Biochemist: Our target is the DUF2789 domain-containing protein from Pseudomonadota, and the binder is a nanobody. Both are numbered sequentially along the chains shown.
Target: MQAPFHPMSQLFSQLGLDNRPQAITRFVDEHPLPQEISIVAAPFFSYSQCEFLREGREEDSDWCELIDQLEVMLHWKALH
Starting binder: QVQLVESGGGLVQAGGSLRLSCAASGYTDSINRTGWYRQAPGKERELVAGIEAGDGKTYYADSVKGRFTISRDNAKNTVYLQMNSLKPEDTAVYYCAAFVYDDNIGAYWGQGTQVTVSS

Structure prediction before any mutation:
Amino acid sequence: MQAPFHPMSQLFSQLGLDNRPQAITRFVDEHPLPQEISIVAAPFFSYSQCEFLREGREEDSDWCELIDQLEVMLHWKALH
Amino acid sequence: QVQLVESGGGLVQAGGSLRLSCAASGYTDSINRTGWYRQAPGKERELVAGIEAGDGKTYYADSVKGRFTISRDNAKNTVYLQMNSLKPEDTAVYYCAAFVYDDNIGAYWGQGTQVTVSS
Repeated sequence: MQAPFHPMSQLFSQLGLDNRPQAITRFVDEHPLPQEISIVAAPFFSYSQCEFLREGREEDSDWCELIDQLEVMLHWKALH
Repeated sequence: QVQLVESGGGLVQAGGSLRLSCAASGYTDSINRTGWYRQAPGKERELVAGIEAGDGKTYYADSVKGRFTISRDNAKNTVYLQMNSLKPEDTAVYYCAAFVYDDNIGAYWGQGTQVTVSS
């Protein structure tokens, strides 16, 4: 039995954010993150959101991969 | 769901040129952005160039502006990186990344192609 895949919508739900596809896209577009700033220190997340992201990334789990993907997507939007 | 295959890397002398290709297969209609990243030994992966699928807007790192050109061939689902006036500091593994922003939101990576620029 294959380990369950967590879609990006589950990560957004855990963060307490609107997890519909268009809401996720809008969030990424509206929250550029400078490449030198880690997602776990992003200024647009609350303390508890940052703690969830930090803990999820440190565990060898499906969360780690999704968090890394979100970080890359947020960093893309900081480009001009 | 999206597979990427890079090609075109190799050994080239400084001042030379190479063209990298990133061929996409699978659910390619859902790709919103394609980018080229590079990673030199002991360094972090950095975004080098990117292209938007919709309006074709392009982006470049300052270190490659005027030397590198990203382009897309929609008929072949392939994105190219034309690298001119190569320098030894361009030596790295180059990775293609595709970004999907709809129901299957995520980033998909190729395995990389080595570019080595000798002085």
The structures and binding changes we discuss are what a computational model predicts, not anything observed in an experiment. Round one changes CDR1 and CDR3 together: Arg33Phe + Tyr101Arg. If that variant were built, would it beat the baseline at binding the target?

Structural biologist: Probably not; the prediction is that it falls short, so the baseline stays. The model can't settle how either version docks, so no contact explains the drop. The pair removes a positive charge at 33 and adds one at 101, and nothing here separates the two effects.

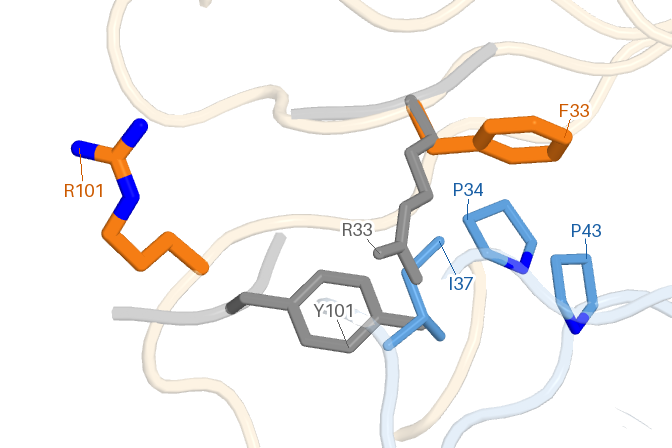
Arg33Phe + Tyr101Arg, with the old binder laid onto the new pose: old side chains gray, new ones orange, and the target's Pro34, Ile37 and Pro43 blue. In every panel, a dashed line is a polar contact in that particular model; some don't hold up in repeat predictions, and the text doesn't count them.

Biochemist: Round two is in CDR2: Tyr59Met. True or false: it makes the binder a weaker binder of the target?

Structural biologist: False, though it isn't predicted to be stronger either; binding barely shifts, and the starting design remains the baseline. Methionine swaps an aromatic ring for a flexible, greasy chain. Neither residue has a reliably placed contact, so the structure can't say why the exchange is neutral.

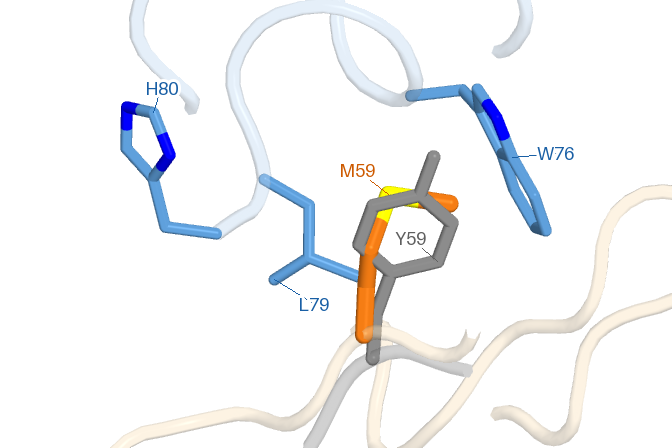
Tyr59Met, drawn with the target's Trp76, Leu79 and His80.

Biochemist: Round three puts two aromatics into CDR1: Arg33Trp + Gly35Tyr. If the baseline acquires them, which way does binding move?

Structural biologist: Downward, most likely, so they aren't kept. Two bulky rings replace a charged side chain and a glycine, which has no side chain at all. Crowding is a plausible reason, but only an inference, because the docking is uncertain before and after. Nor can we tell which substitution does the harm.

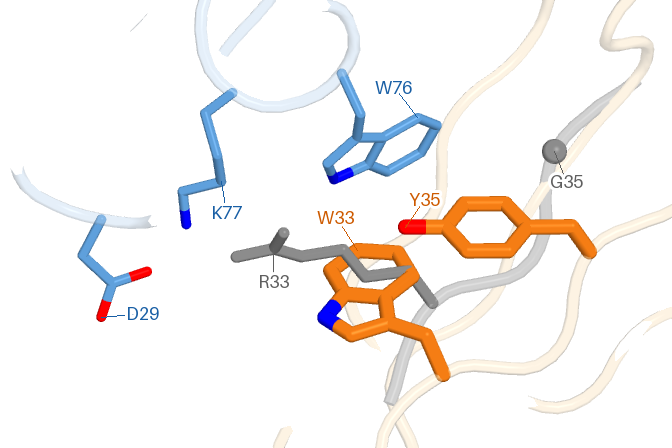
Arg33Trp + Gly35Tyr, drawn with the target's Asp29, Trp76 and Lys77.

Biochemist: Round four joins CDR1 and CDR2: Gly35Ser + Tyr59Asp. Would this variant outbind the baseline?

Structural biologist: Probably not; it is expected to bind less well, and the baseline holds. Serine is a small addition at 35, while aspartate replaces a large ring at 59 with a short, negative side chain. That second change looks the more drastic, but the model gives no dependable contacts to test the idea.

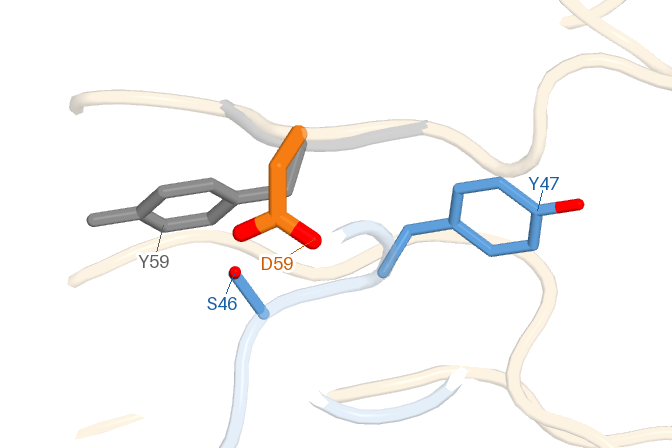
Tyr59Asp, with the old binder laid onto the new pose and the target's Ser46 and Tyr47 drawn.

Biochemist: Round five is Ile51Leu, in CDR2. True or false: it weakens the binder?

Structural biologist: False; predicted binding hardly changes, and the baseline is kept. Isoleucine and leucine are the same size and equally greasy, so a flat result is unsurprising. The new leucine comes only marginally near the target's Trp76, and the original had no contact we could rely on.

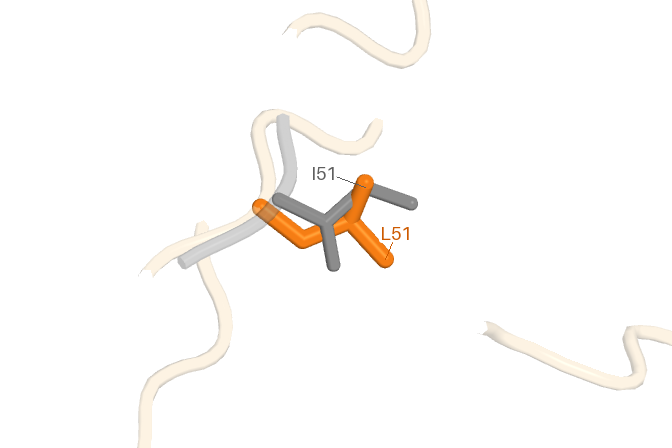
Ile51Leu, where no target residue lies close enough to be drawn.

Biochemist: Round six makes two CDR3 positions greasy: Tyr101Leu + Asp103Leu. Which direction would binding move?

Structural biologist: Probably nowhere; the model has it staying flat, so the baseline is unchanged. The pair gives up a tyrosine hydroxyl and a negative charge. With no trustworthy pose on either side, we can't say whether both changes are neutral or whether one offsets the other.

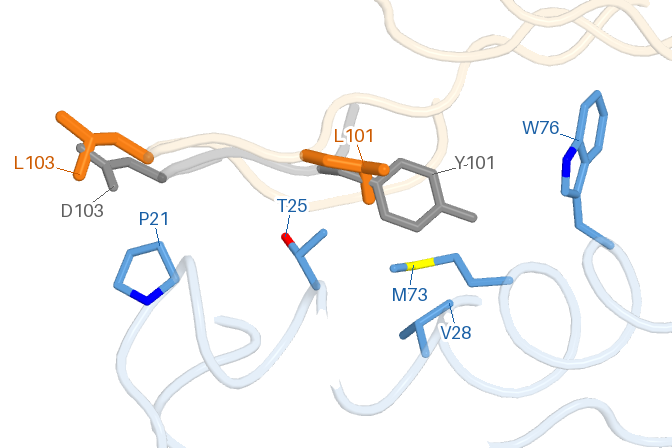
Tyr101Leu + Asp103Leu, drawn with the target's Pro21, Thr25, Val28, Met73 and Trp76.

Biochemist: Round seven returns to CDR1 with a single substitution, Arg33Tyr. Would it beat the baseline?

Structural biologist: Probably not; the two are predicted to be about even, and the baseline stays. So losing the arginine's charge at 33 isn't costly by itself in this starting context. The contacts add nothing, as neither side chain is placed with confidence.

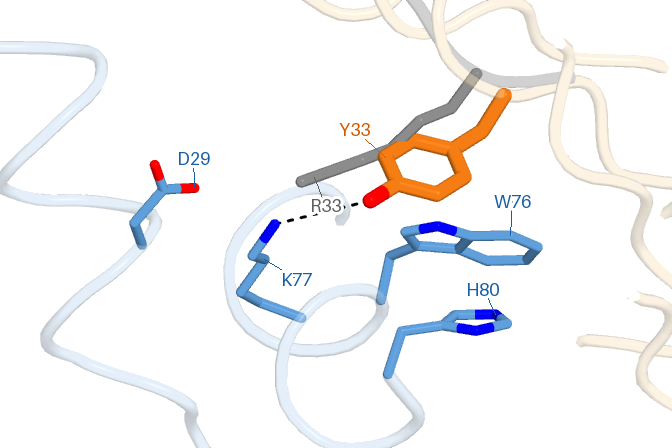
Arg33Tyr, drawn with the target's Asp29, Trp76, Lys77 and His80.

Biochemist: Round eight is Arg33His in CDR1 with Gly50Ile in CDR2. True or false: together they make a weaker binder?

Structural biologist: True, it is predicted to become weaker, and neither is carried forward. Isoleucine puts a branched side chain where glycine had none, which may strain the loop or crowd its surroundings. That is a guess from size alone: the docking is still unresolved, and the histidine could share the blame.

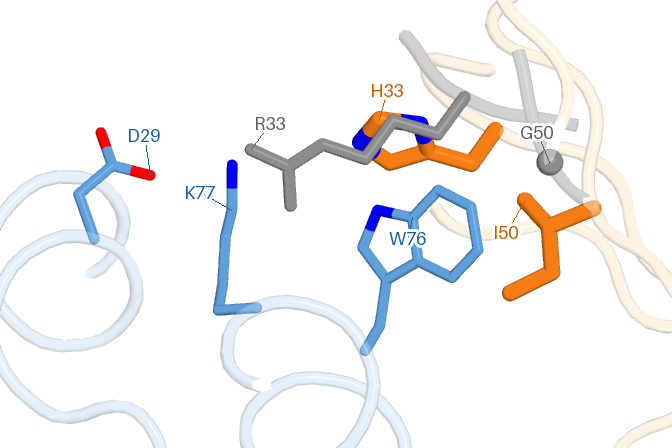
Arg33His + Gly50Ile, drawn with the target's Asp29, Trp76 and Lys77.

Biochemist: Round nine is another single change in CDR2, Tyr59Arg. If the baseline acquires it, where does binding go?

Structural biologist: Upward, most likely, and by a large margin, so Tyr59Arg joins the baseline. Tyr59 had no dependable contact. In the new model, Arg59's side chain hydrogen-bonds to the backbone of the target's Leu79 and packs against Leu79 and His80. Arginine probably suits this spot because it is long and combines a greasy stem with a polar, charged end. Methionine lacks that end, and aspartate lacks the length.

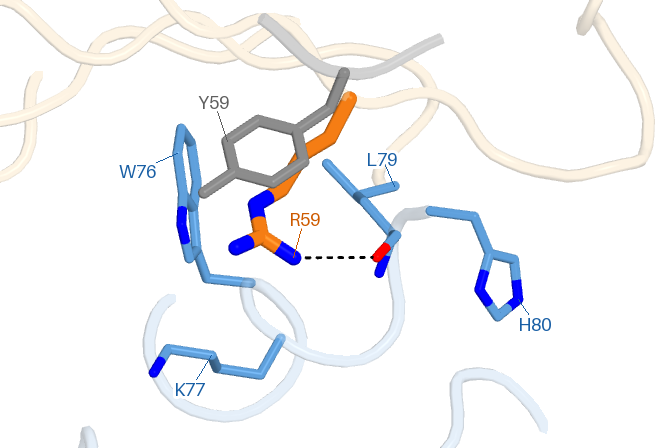
Tyr59Arg, drawn with the target's Trp76, Lys77, Leu79 and His80.

Biochemist: Round ten builds on that with Arg33Thr in CDR1 and Phe99Ile in CDR3. Would this variant beat the new baseline?

Structural biologist: Most likely, yes; it is predicted to bind better, and both substitutions are kept. Arg33 had a salt bridge with the target's Asp29 and packed on Trp76, but it also sat near the like-charged Lys77. Thr33 makes no lasting contact. Ile99 still packs on Met73 and Trp76, though it gives up Val72. Elsewhere, binder Tyr101 gains a hydrogen bond to Asp29, while Tyr60 loses a backbone one with His80. Relief from the repulsion at Lys77 may help, but nothing isolates either substitution.

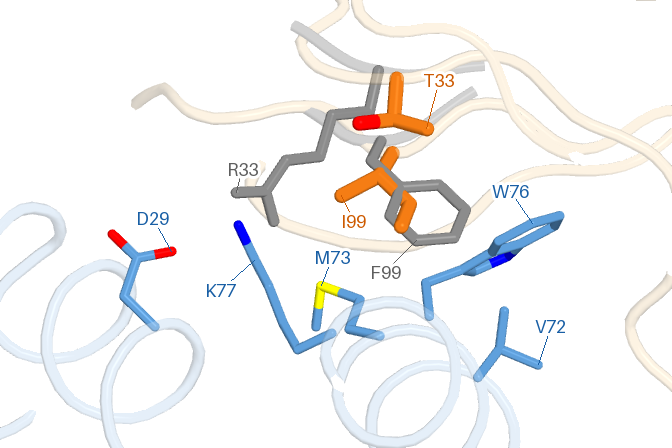
Arg33Thr + Phe99Ile, drawn with the target's Asp29, Val72, Met73, Trp76 and Lys77.

Biochemist: Round eleven is Arg59Leu in CDR2 with Ile105Trp in CDR3. True or false: the pair weakens the binder?

Structural biologist: True, and the predicted loss is large, so the baseline stands. Arg59 was holding Leu79 and His80, and Ile105 was packed against the target's Met8, Ile24 and Thr25. With both replaced, the model no longer commits to a docking. Leucine can't make arginine's hydrogen bond, and tryptophan is far bulkier than isoleucine; either could be responsible.

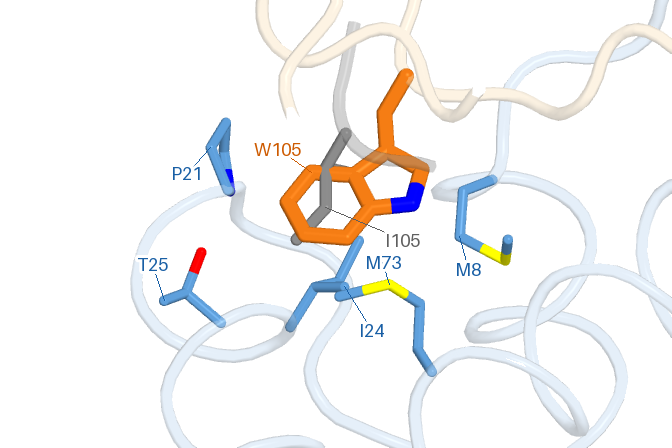
Ile105Trp, drawn with the target's Met8, Pro21, Ile24, Thr25 and Met73.

Biochemist: Round twelve pairs Arg59Leu with a different CDR3 change, Ala107Asn. Which way does binding move?

Structural biologist: Downward, most likely, and steeply; neither is kept. Ala107 had a hydrogen bond from its own backbone to the target's Gln69 and packed on Gln69 and Val72. Asparagine is larger and polar, which may not fit beside Val72. But Arg59Leu is present again, and the pose is lost, so the blame can't be divided.

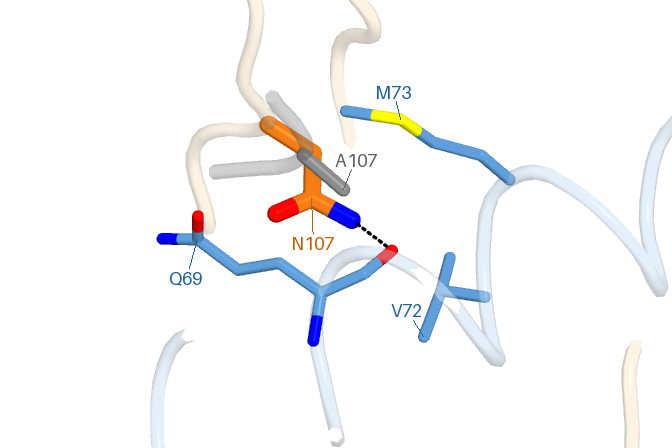
Ala107Asn, drawn with the target's Gln69, Val72 and Met73.

Biochemist: Round thirteen keeps Arg59 and makes two changes in and beside CDR3: Ile105Gln + Tyr108Phe. Better than the baseline?

Structural biologist: Probably not; it is predicted to fall short, and the baseline is retained. Gln105 does find hydrogen bonds, to the backbone of the target's Pro21 and to Thr25, and it packs on Pro21 and Ile24. But it no longer packs on Met8, and binder Tyr101 loses its hydrogen bonds to Asp29 and Lys77. Burying a polar amide in a mostly greasy patch may cost more than it returns. Phe108 only grazes Gln69.

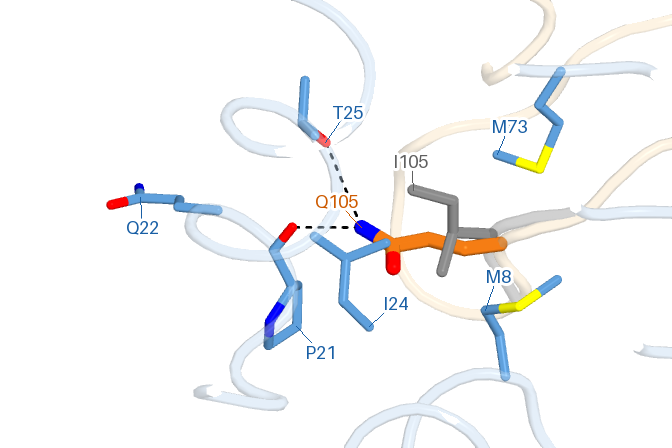
Ile105Gln, drawn with the target's Met8, Pro21, Gln22, Ile24, Thr25 and Met73.

Biochemist: Round fourteen brings two rings into CDR3: Asp102Phe + Ile105Tyr. True or false: that makes a weaker binder?

Structural biologist: True, by a wide margin in the prediction, so the baseline is untouched. Asp102 had only slight contact with the target's Pro21, whereas Ile105 was well packed. Size is the likeliest problem, since both newcomers are much bulkier, but the docking becomes unreliable and the two can't be separated.

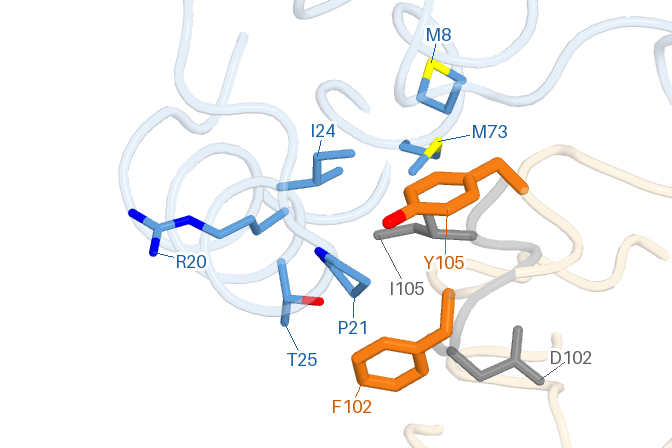
Asp102Phe + Ile105Tyr, drawn with the target's Met8, Arg20, Pro21, Ile24, Thr25 and Met73.

Biochemist: Round fifteen is Ile99Leu + Asp103Gly, both in CDR3. Which direction?

Structural biologist: Upward, most likely; the predicted gain is clear, and both enter the baseline. Leu99 packs on Met73 and Trp76 just as Ile99 did. Asp103 had merely brushed Pro21, and Gly103 has no stable contact. The visible gains are at neighbors: binder Tyr101 now packs on Met73, and Ile105 on Pro21. Glycine's flexibility may let the loop settle more closely, though the leucine could matter just as much.

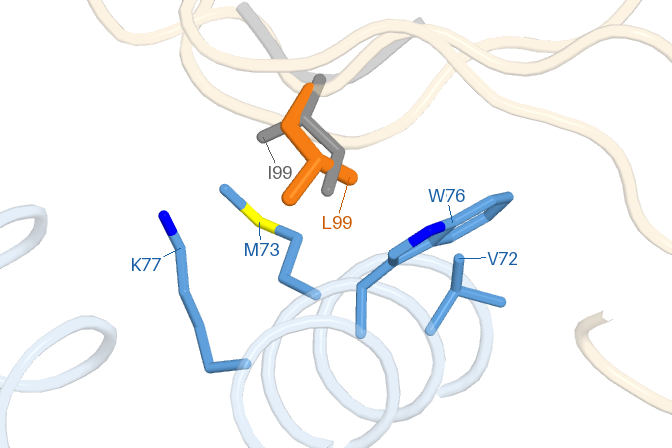
Ile99Leu, drawn with the target's Val72, Met73, Trp76 and Lys77.

Biochemist: Round sixteen is Gly35Asp in CDR1 with Arg59Phe in CDR2. Would it beat the baseline?

Structural biologist: Probably not; a large loss is predicted, and the baseline stays. Gly35 sits at the edge of the target's Trp76, and Arg59 still holds Leu79 and His80. Phenylalanine can be greasy there but can't supply the hydrogen bond, which fits the earlier results at 59. The new aspartate may add to the damage.

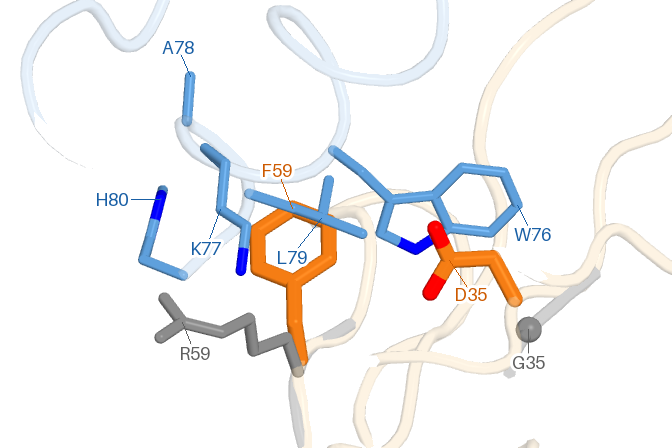
Gly35Asp + Arg59Phe, with the variant laid onto the earlier design's pose and the target's Trp76, Lys77, Ala78, Leu79 and His80 drawn.

Biochemist: Round seventeen is Val100Leu + Gly106Arg, in CDR3. True or false: it weakens the binder?

Structural biologist: True, and severely, according to the model; neither is adopted. Val100 has a marginal contact with the target's Met73, and Gly106 lies just within reach of Met8, Gln69 and Met73. Arginine is a long, charged side chain in a place where glycine had none, so crowding is the likelier cause, though the leucine isn't cleared.

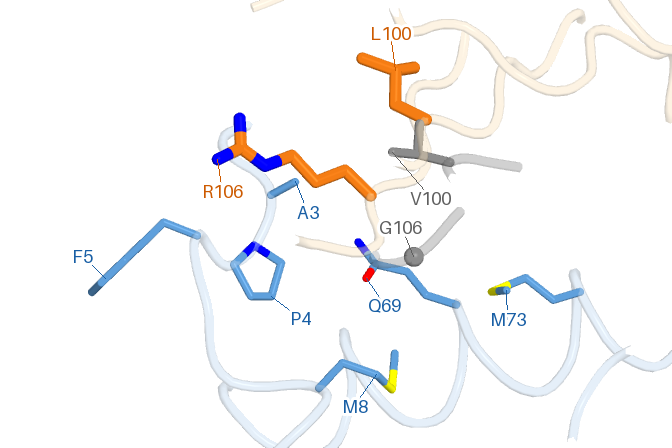
Val100Leu + Gly106Arg, drawn with the target's Ala3, Pro4, Phe5, Met8, Gln69 and Met73.

Biochemist: Round eighteen is Gly103His + Tyr108Glu. If the baseline acquires them, where does binding go?

Structural biologist: Downward, most likely, so the baseline is kept. His103 gains only a glancing contact with Pro21, Glu108 loses the slight one Tyr108 had with Gln69, and Ala107 stops packing on Val72. Those are small differences, and they don't show which substitution matters more.

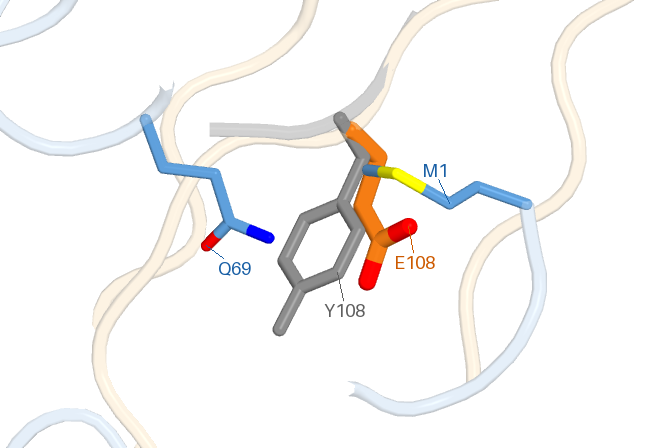
Tyr108Glu, drawn with the target's Met1 and Gln69.

Biochemist: So which design stands as the overall best?

Structural biologist: The one from round fifteen, carrying Arg33Thr, Tyr59Arg, Phe99Leu and Asp103Gly relative to the start. It is predicted to bind far better than the starting design, and its modelled interface is confident.
Final binder: QVQLVESGGGLVQAGGSLRLSCAASGYTDSINTTGWYRQAPGKERELVAGIEAGDGKTRYADSVKGRFTISRDNAKNTVYLQMNSLKPEDTAVYYCAALVYDGNIGAYWGQGTQVTVSS

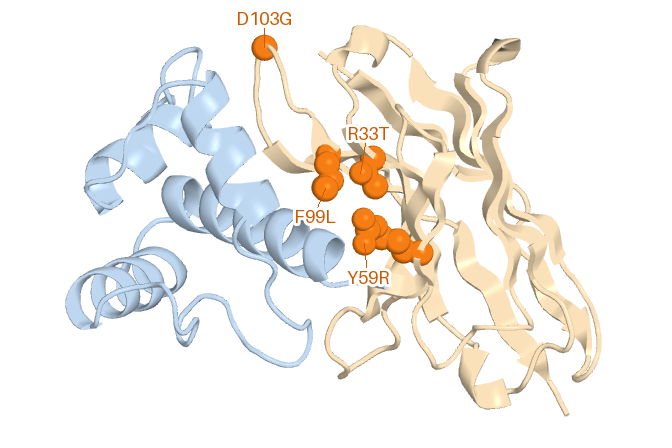
The whole final complex, with the target pale blue, the binder pale orange, and the side chains that differ from the start shown as orange spheres.

Biochemist: What does this target want from a binder?

Structural biologist: The predictions favor a long side chain with a polar, charged end at 59, to reach Leu79 and His80 at the target's C-terminal end. Arginine is the clearest lesson, because it was tested alone; methionine alone did nothing, and aspartate, leucine and phenylalanine all appeared in losing pairs.

In CDR3, they favor a medium-sized greasy residue at 99, against Met73 and Trp76, and isoleucine at 105, near Pro21 and Thr25. Tryptophan, tyrosine and glutamine at 105 all came with losses, though always alongside another change. Small residues look safest at 106 and 107, with the same caveat. Tyr101 is worth keeping in this pose for its hydrogen bonds to Asp29 and Lys77.

Around these, framework Arg45 forms a salt bridge with Glu71, and Leu47 packs on Gln35, His75 and Trp76. At 33, a contact isn't essential: threonine is in the best design without one. What the predictions advise against is bulk or charge where CDR3 packs tightly, and giving up Arg59.